# Refining a Minibinder Against a Trimeric LpxA-like Protein

The surface covered by this binder was a patch of loops on a trimeric LpxA-like protein from Aspergillus. It mixed aromatic and aliphatic side chains with exposed backbone and a few charged groups.

Target sequence: MDYGYNVKVGEGAFINFDCVIIDTCLVTIGARTLFGPKVNLYSGTHPLDPAVRKGLEGPESGKEIHIGEDCWLAGNVTVLPGVTIGKGAVIGAGSAVTKVRIHDGLPINCPGGHGC

The 93-residue starting binder: GKGMSKKKAKKVQAKVLKLAKKSFKDLKKYLKSPEALEDVAEAAEVGELSREVMMLLFAAMDDVAVEYAEAGDKKKLRNLMNAYRRIMKAAQQ

Predicted starting complex, target first:
């Protein structure tokens, strides 16, 4: 039950090897967006943590993830609940994206969240 | 269409492995050449790149993409993106 119900994938988007999408809340992936290998999208808290699960209510037990069109998420990028990545963004390998809002424009490398 | 010979594609795979064994930096430098991008994409399309070689290419191309994005070089980024898509498409066959 970790994906498939709440994932919308745009035309021409390519998801590489070993990616994980946890779709507790809606996950949208824009057209032509590329994932490197082992990209992880977590729209909810990890289901193995009962304390966190007990603190959540209804279908919003996480936060939505929206990834714009023409993005490039490099390998081993992890996107946490509530993140929106604007179109054309390039996210560097191994980044954990927690609160970064990437607006339209040239792609930006944002390792570890803030700094864009 | 008319593609790269199987023998040439094996040479491309061997070159990627040789460069990666020397240094990741050398592999990245190679992939900044448009001719190299065409070579690796064609080798993938004829089915001669192992999964391990494709993973090396993806890792290096991901890094080069960040460099081009930071430099604001949209044309080089687009060319790199197109080669990347070709390799991914071939990997799904």
């Amino acid at each position: 039950m970790d994906y498939g119900y709440n994932v919308k994938v745009g035309e021409g988007a390519f998801i590489n090897f070993d990616c994980v999408i946890i779709d507790t809340c809606l996950v949208t992936i824009g057209a032509r967006t590329l994932f490197g290998p082992k990209v992880n999208l977590y729209s909810g808290t990890h289901p193995l943590d009962p304390a966190v699960r007990k603190g959540l209510e209804g279908p919003e037990s996480g936060k939505e993830i929206h990834i714009g069109e023409d993005c490039w998420l490099a390998g081993n990028v992890t996107v946490l609940p509530g993140v929106t990545i604007g179109k054309g963004a390039v996210i560097g390998a191994g980044s954990a994206v927690t609160k970064v809002r990437i607006h339209d424009g040239l792609p930006i490398n944002c390792p570890g969240g803030h700094g864009c | 269409g008319k593609g790269m010979s199987k023998k040439k594609a094996k040479k491309v795979q061997a070159k990627v492995l040789k460069l990666a064994k020397k240094s990741f930096k050398d592999l990245k430098k190679y992939l900044k050449s448009p001719e190299a991008l065409e070579d690796v994409a064609e080798a993938a399309e004829v089915g001669e790149l192992s999964r391990e070689v494709m993973m090396l290419l993806f890792a290096a191309m991901d890094d080069v993409a960040v460099e081009y994005a930071e430099a604001g070089d949209k044309k080089k980024l687009r060319n790199l993106m197109n080669a990347y898509r070709r390799i991914m498409k071939a990997a799904q066959q």

The binder met these loops with two helices. Helix 4 ran from target F17 and D18 past W72 to V90, while helix 5 covered target F14, L34 and the same W72. Each round mutated the best design so far, called the baseline. All structures, and all judgments of whether binding rose, fell or held steady, were computed rather than measured.

## Round 1

The first round combined V66->F and Y84->F. Binder V66, on helix 4, only grazed target V90 and G92, while Y84, on helix 5, rested against target L34 and W72. With these mutations, the binder was predicted to bind more avidly, and both entered the baseline.

F66 reached target G92, P107, I108 and N109, and F84 kept the tyrosine's partners. Binder M61 and E70 also gained contact with target W72 and P107, respectively. The ring at 66 plausibly filled space that valine left empty, although this round could not separate the two mutations.

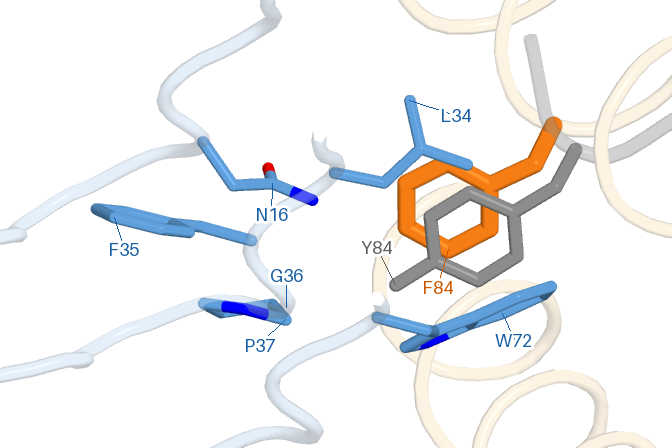
Y84->F near target N16, L34 and W72, with the old side chain gray, the new one orange and target residues blue. The close-ups each come from a single predicted structure, whose polar contacts are dashed; the text counts only contacts that most of the models share.

## Round 2

M81->R changed a helix 5 methionine that lay against target L34, D70 and W72. The binder bearing it outperformed the baseline in the predictions, and the mutation was kept.

Arginine preserved those contacts and added a salt bridge to target D70 and hydrogen bonds to the backbone of R32, D70 and C71, though binder M61 left target W72. Its long stem probably stood in for methionine while its charged tip engaged nearby oxygens.

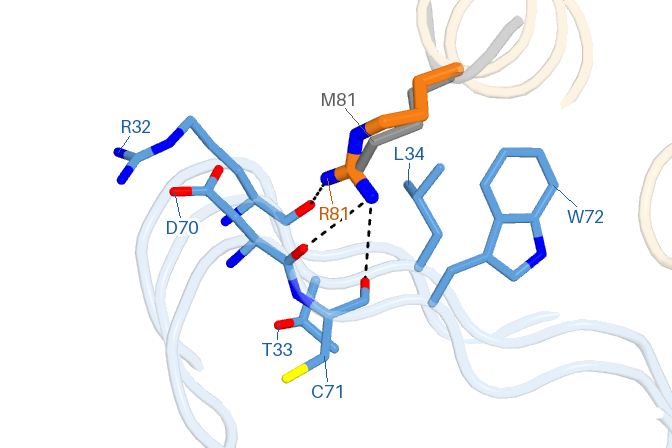
M81->R beside target R32, L34, D70, C71 and W72.

## Round 3

F84->Y returned tyrosine to a site where phenylalanine touched target L34, F35 and W72. Placed in the baseline, it seemed favorable to modelled binding and was carried forward.

The ring stayed against target L34 and W72, and the residue now formed a hydrogen bond to N16, the likely source of the gain. Binder M88 picked up target I15, while R81 lost its bond to target C71. In hindsight, the first round probably owed its improvement to F66.

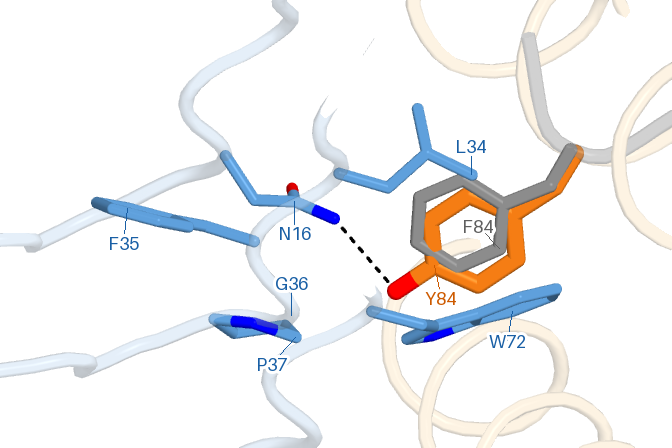
F84->Y among target N16, L34, F35 and W72.

## Round 4

R51->K altered a helix 4 arginine that leaned on target F17 and formed a salt bridge with D18. The variant roughly kept its predicted affinity, and the baseline retained arginine.

Lysine still touched target F17 but lost the salt bridge. That pairing apparently contributed little, as often happens when water competes for charged groups.

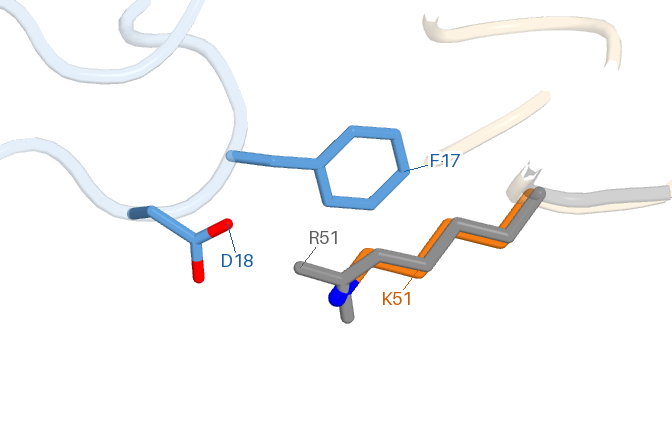
R51->K next to target F17 and D18.

## Round 5

R51->K was next paired with F66->N. The arginine had engaged target F17 and D18, and the phenylalanine G92, P107, I108 and N109. With both mutations, the binder was expected to bind less avidly, and neither was adopted.

K51 again lacked the salt bridge. N66 traded the ring's contacts for a hydrogen bond to the backbone of target C110, and binder E70 lost target P107. Since lysine alone had been about neutral, removing the ring was the likelier cause.

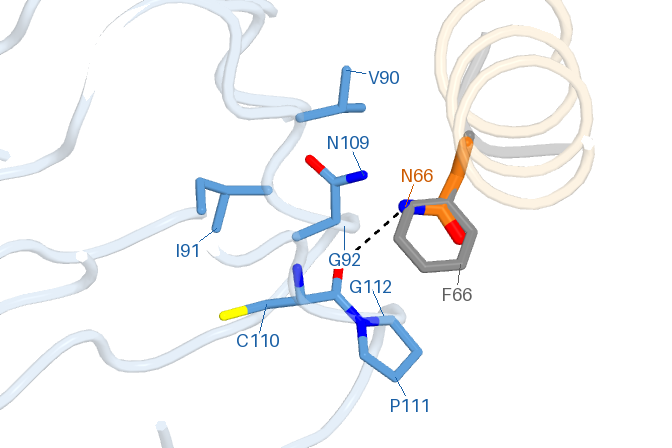
F66->N near target V90, G92, N109 and C110.

## Round 6

F66->I replaced the same ring, seated against target G92 and P107 through N109, with a branched aliphatic group. The resulting binder fell far below the baseline in computed binding, so F66 stayed.

Isoleucine touched target V90, I91, G92 and N109 but missed P107 and I108. Hydrophobicity alone appeared insufficient here, perhaps because spanning this loop took the reach and flat face of a ring.

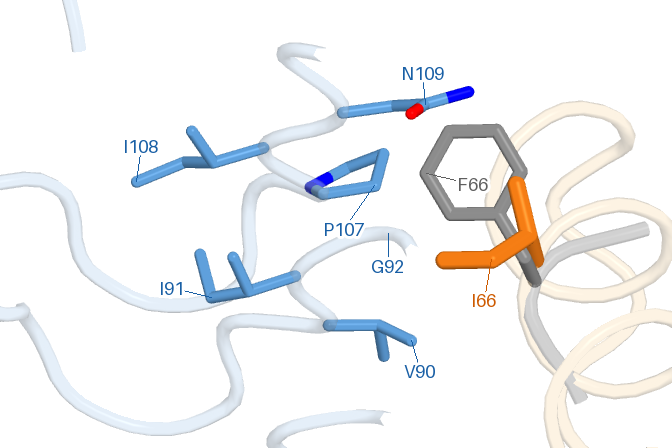
F66->I with target V90, I91, G92, P107, I108 and N109.

## Round 7

R81->I removed an arginine that bonded to the backbone of target R32 and lay along L34 and W72. The mutation appeared unfavorable to predicted binding and was set aside.

Isoleucine kept the contacts with target L34 and W72, but its side chain could donate no hydrogen bond. This supported the inference that arginine's polar tip mattered.

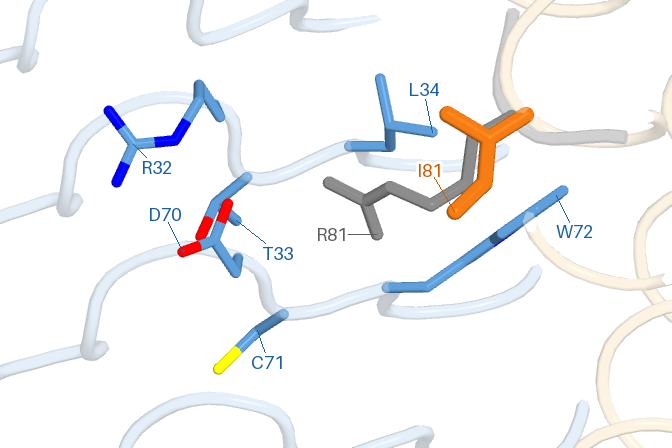
R81->I beside target R32, L34, D70 and W72.

## Round 8

A65->G on helix 4 and L80->N on helix 5 changed two residues that both touched target W72. The variant suffered a large loss of predicted affinity and was discarded.

It could not be placed reliably on the target, so its contacts were unknown. Glycine tends to destabilize helices, and asparagine is a poor substitute for leucine against an aromatic ring. Either or both could have been responsible.

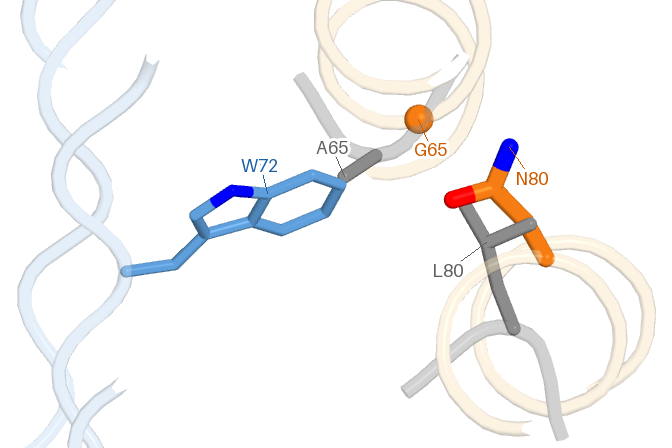
A65->G and L80->N around target W72.

## Round 9

Two helix 4 mutations came together, M55->E and E70->K. Binder M55 had contacted target F17 and P37, and binder E70 had touched target P107. With this pair, the binder was predicted to bind more avidly, and it became the baseline.

The contacts did not explain the gain. E55 kept target F17, lost P37 and sat near the like-charged D18, while K70 only brushed target P107. Altered charge interactions within the binder were one possibility, but neither mutation was tested alone.

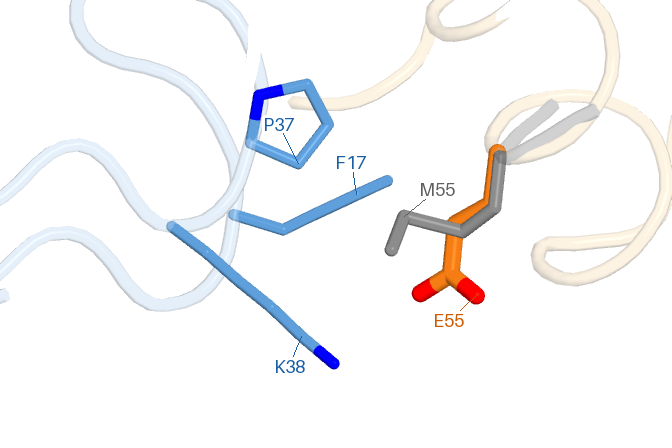
M55->E near target F17, P37 and K38.

## Round 10

K70->V was combined with R81->L. Binder K70 had skimmed target P107, whereas R81 had contacted target L34 and W72, bonded to the backbone of R32 and D70, and paired with the charge of D70. This binder greatly underperformed the baseline in the predictions and was dropped.

V70 settled against target P107, but L81 retained only W72. Binder R85 also lost its contacts with target F14 and L34. Together with round 7, this pointed to the missing arginine, without excluding a cost from valine.

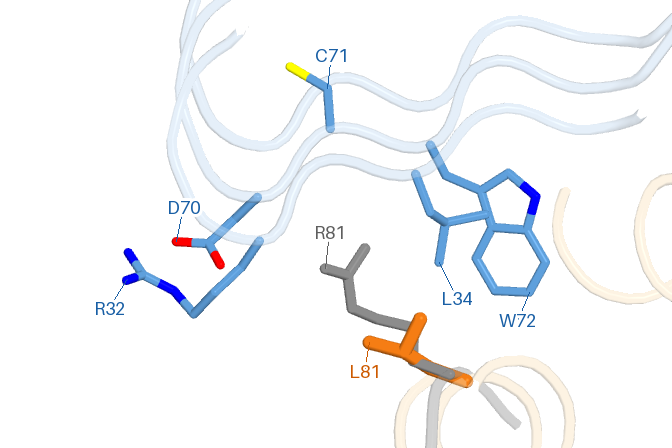
R81->L beside target R32, L34, D70 and W72.

## Round 11

R51->L and Y84->H changed both helices. The arginine had engaged target F17 and D18, while the tyrosine had bonded to target N16 and covered L34 and W72. The pair seemed strongly unfavorable to modelled binding, and the baseline stood.

No dependable bound arrangement emerged, leaving the cause uncertain. The smaller, more polar histidine may have failed to span the tyrosine's site, and leucine removed a positive charge that lysine had preserved at 51.

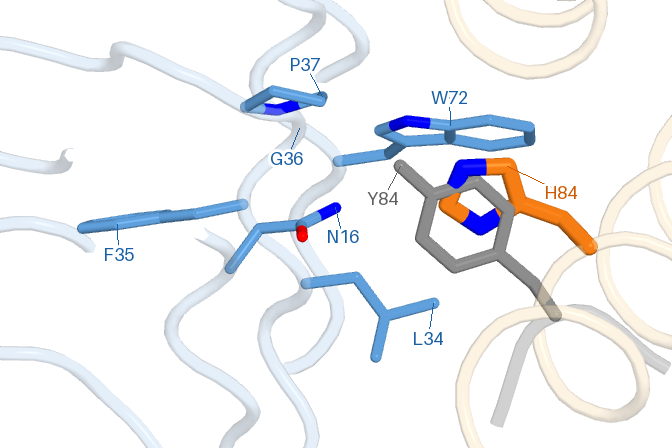
Y84->H among target N16, L34 and W72.

## Round 12

F58->Y and D63->E both lay on helix 4, where F58 nestled against target N16, F17 and P37 and D63 scarcely reached target A93. The variant lost predicted affinity and was not retained.

Y58 kept the same neighbors, and E63 made no lasting target contact. Small gains elsewhere, including binder K89 against target F14, evidently did not compensate. The added hydroxyl may have been shielded from water without finding a partner, though the blame could not be assigned to one mutation.

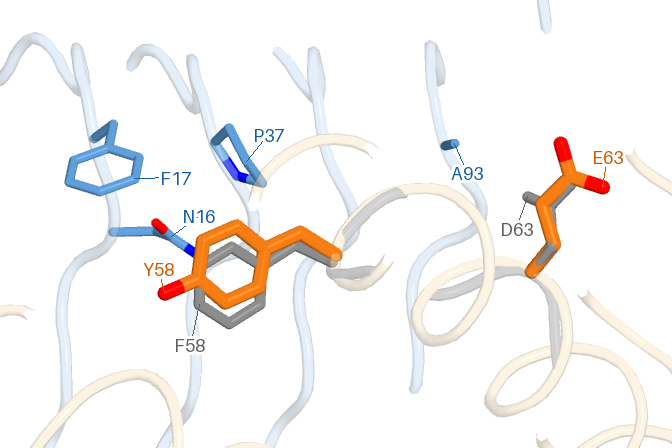
F58->Y and D63->E with target N16, F17, P37 and A93.

## Round 13

L77->Y and Q92->F placed aromatic rings toward opposite ends of helix 5. Binder L77 had touched target W72, and binder Q92 had touched target F14. With these mutations, the binder was expected to bind more avidly, and both were kept.

Y77 spanned target W72 and V90, while F92 lay against N16 and F17. Binder M54 also met target F17, M88 lost target I15, and R81 shifted a backbone bond from target D70 to C71. Broader nonpolar coverage was a reasonable explanation, with each ring's share unresolved.

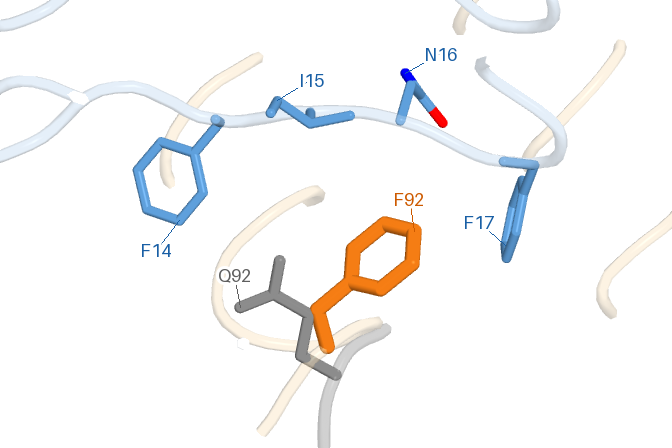
Q92->F beside target F14, I15, N16 and F17.

## Round 14

L80->M exchanged a helix 5 leucine that abutted target W72. The binder bearing it performed much like the baseline in the calculations, so leucine remained.

Methionine likewise touched target W72, and binder F66 gained contact with target V90. The position seemed to accept either of these similarly sized nonpolar side chains.

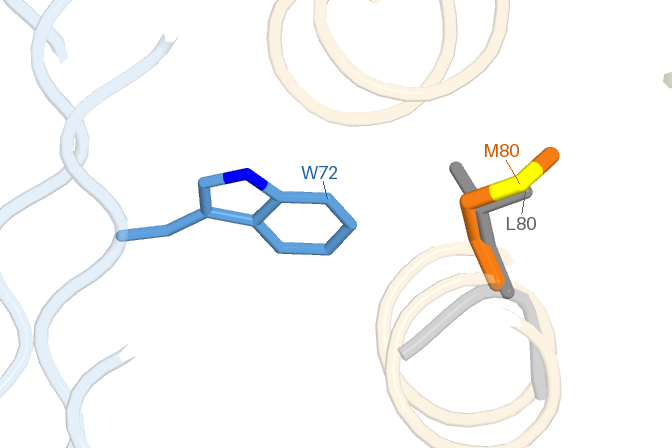
L80->M next to target W72.

## Round 15

F58->Y returned with K89->R. Binder F58 had contacted target N16, F17 and P37, while K89, on helix 5, made only glancing contact with target F14. The combination appeared unfavorable to computed binding and was rejected.

R89 lay more fully against target F14, binder M88 regained target I15, and Y58 found no new partner. A second decline with a different companion strengthened the suspicion against the tyrosine.

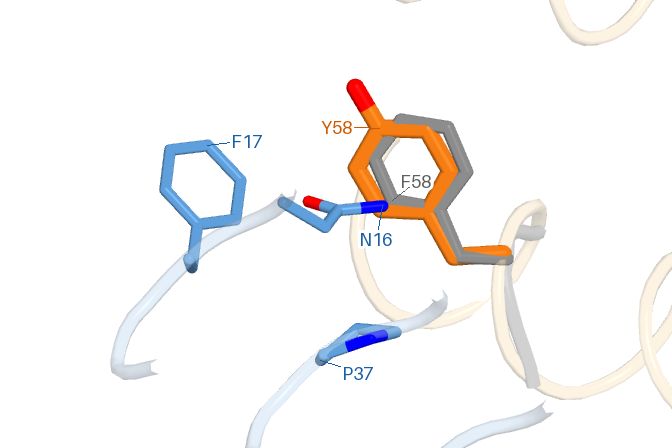
F58->Y against target N16, F17 and P37.

## Round 16

F58->Y and Y84->F in effect moved a hydroxyl between two binder rings. F58 had touched target N16, F17 and P37, while Y84 had bonded to target N16 and rested on L34 and W72. Predicted affinity dropped sharply, and the baseline was unchanged.

Y58 kept its neighbors, but F84 retained only target W72, and binder M54 lost target F17. The design probably paid both for an unpartnered hydroxyl at 58 and for the missing hydrogen bond at 84.

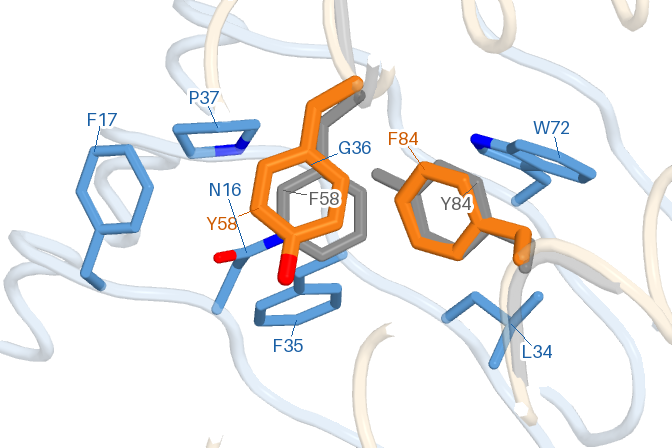
Y84->F and F58->Y with target N16, F17, L34, P37 and W72.

## The final design

The best design emerged from round 13 and was predicted to bind far better than the starting binder, with a confidently modelled interface. It carried M55->E, V66->F, E70->K, L77->Y, M81->R and Q92->F, position 84 having returned to tyrosine.

Final sequence: GKGMSKKKAKKVQAKVLKLAKKSFKDLKKYLKSPEALEDVAEAAEVGELSREVMELLFAAMDDVAFEYAKAGDKKKYRNLRNAYRRIMKAAFQ

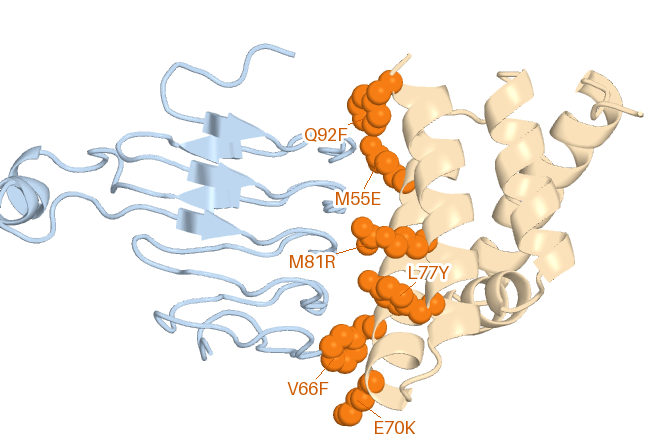
The whole final complex, with the target pale blue, the binder pale orange and side chains that differ from the start as orange spheres.

## What this target wants from a binder

The predictions favored a largely nonpolar enclosure around target W72, built from binder A65, Y77, L80, Y84 and the stem of R81, with the unvaried D62 supplying a hydrogen bond. Leucine or methionine served at 80. Phenylalanine was preferred at 66, reaching target P107 and I108, and at 58, against target F17 and P37.

Polar groups were favored where they had specific partners: arginine at 81 for target D70 and the nearby backbone, and tyrosine at 84 for target N16. The salt bridge from binder R51 appeared dispensable. Binder Y77 with F92, and E55 with K70, were supported only as pairs.

The predictions argued against isoleucine or asparagine at 66, branched aliphatic residues at 81, and tyrosine at 58 in every combination tried. Glycine at 65 with asparagine at 80, and leucine at 51 with histidine at 84, were strongly disfavored. Overall, they favored broad aromatic contact across the loops, with hydrogen-bonding groups placed where the target could answer them.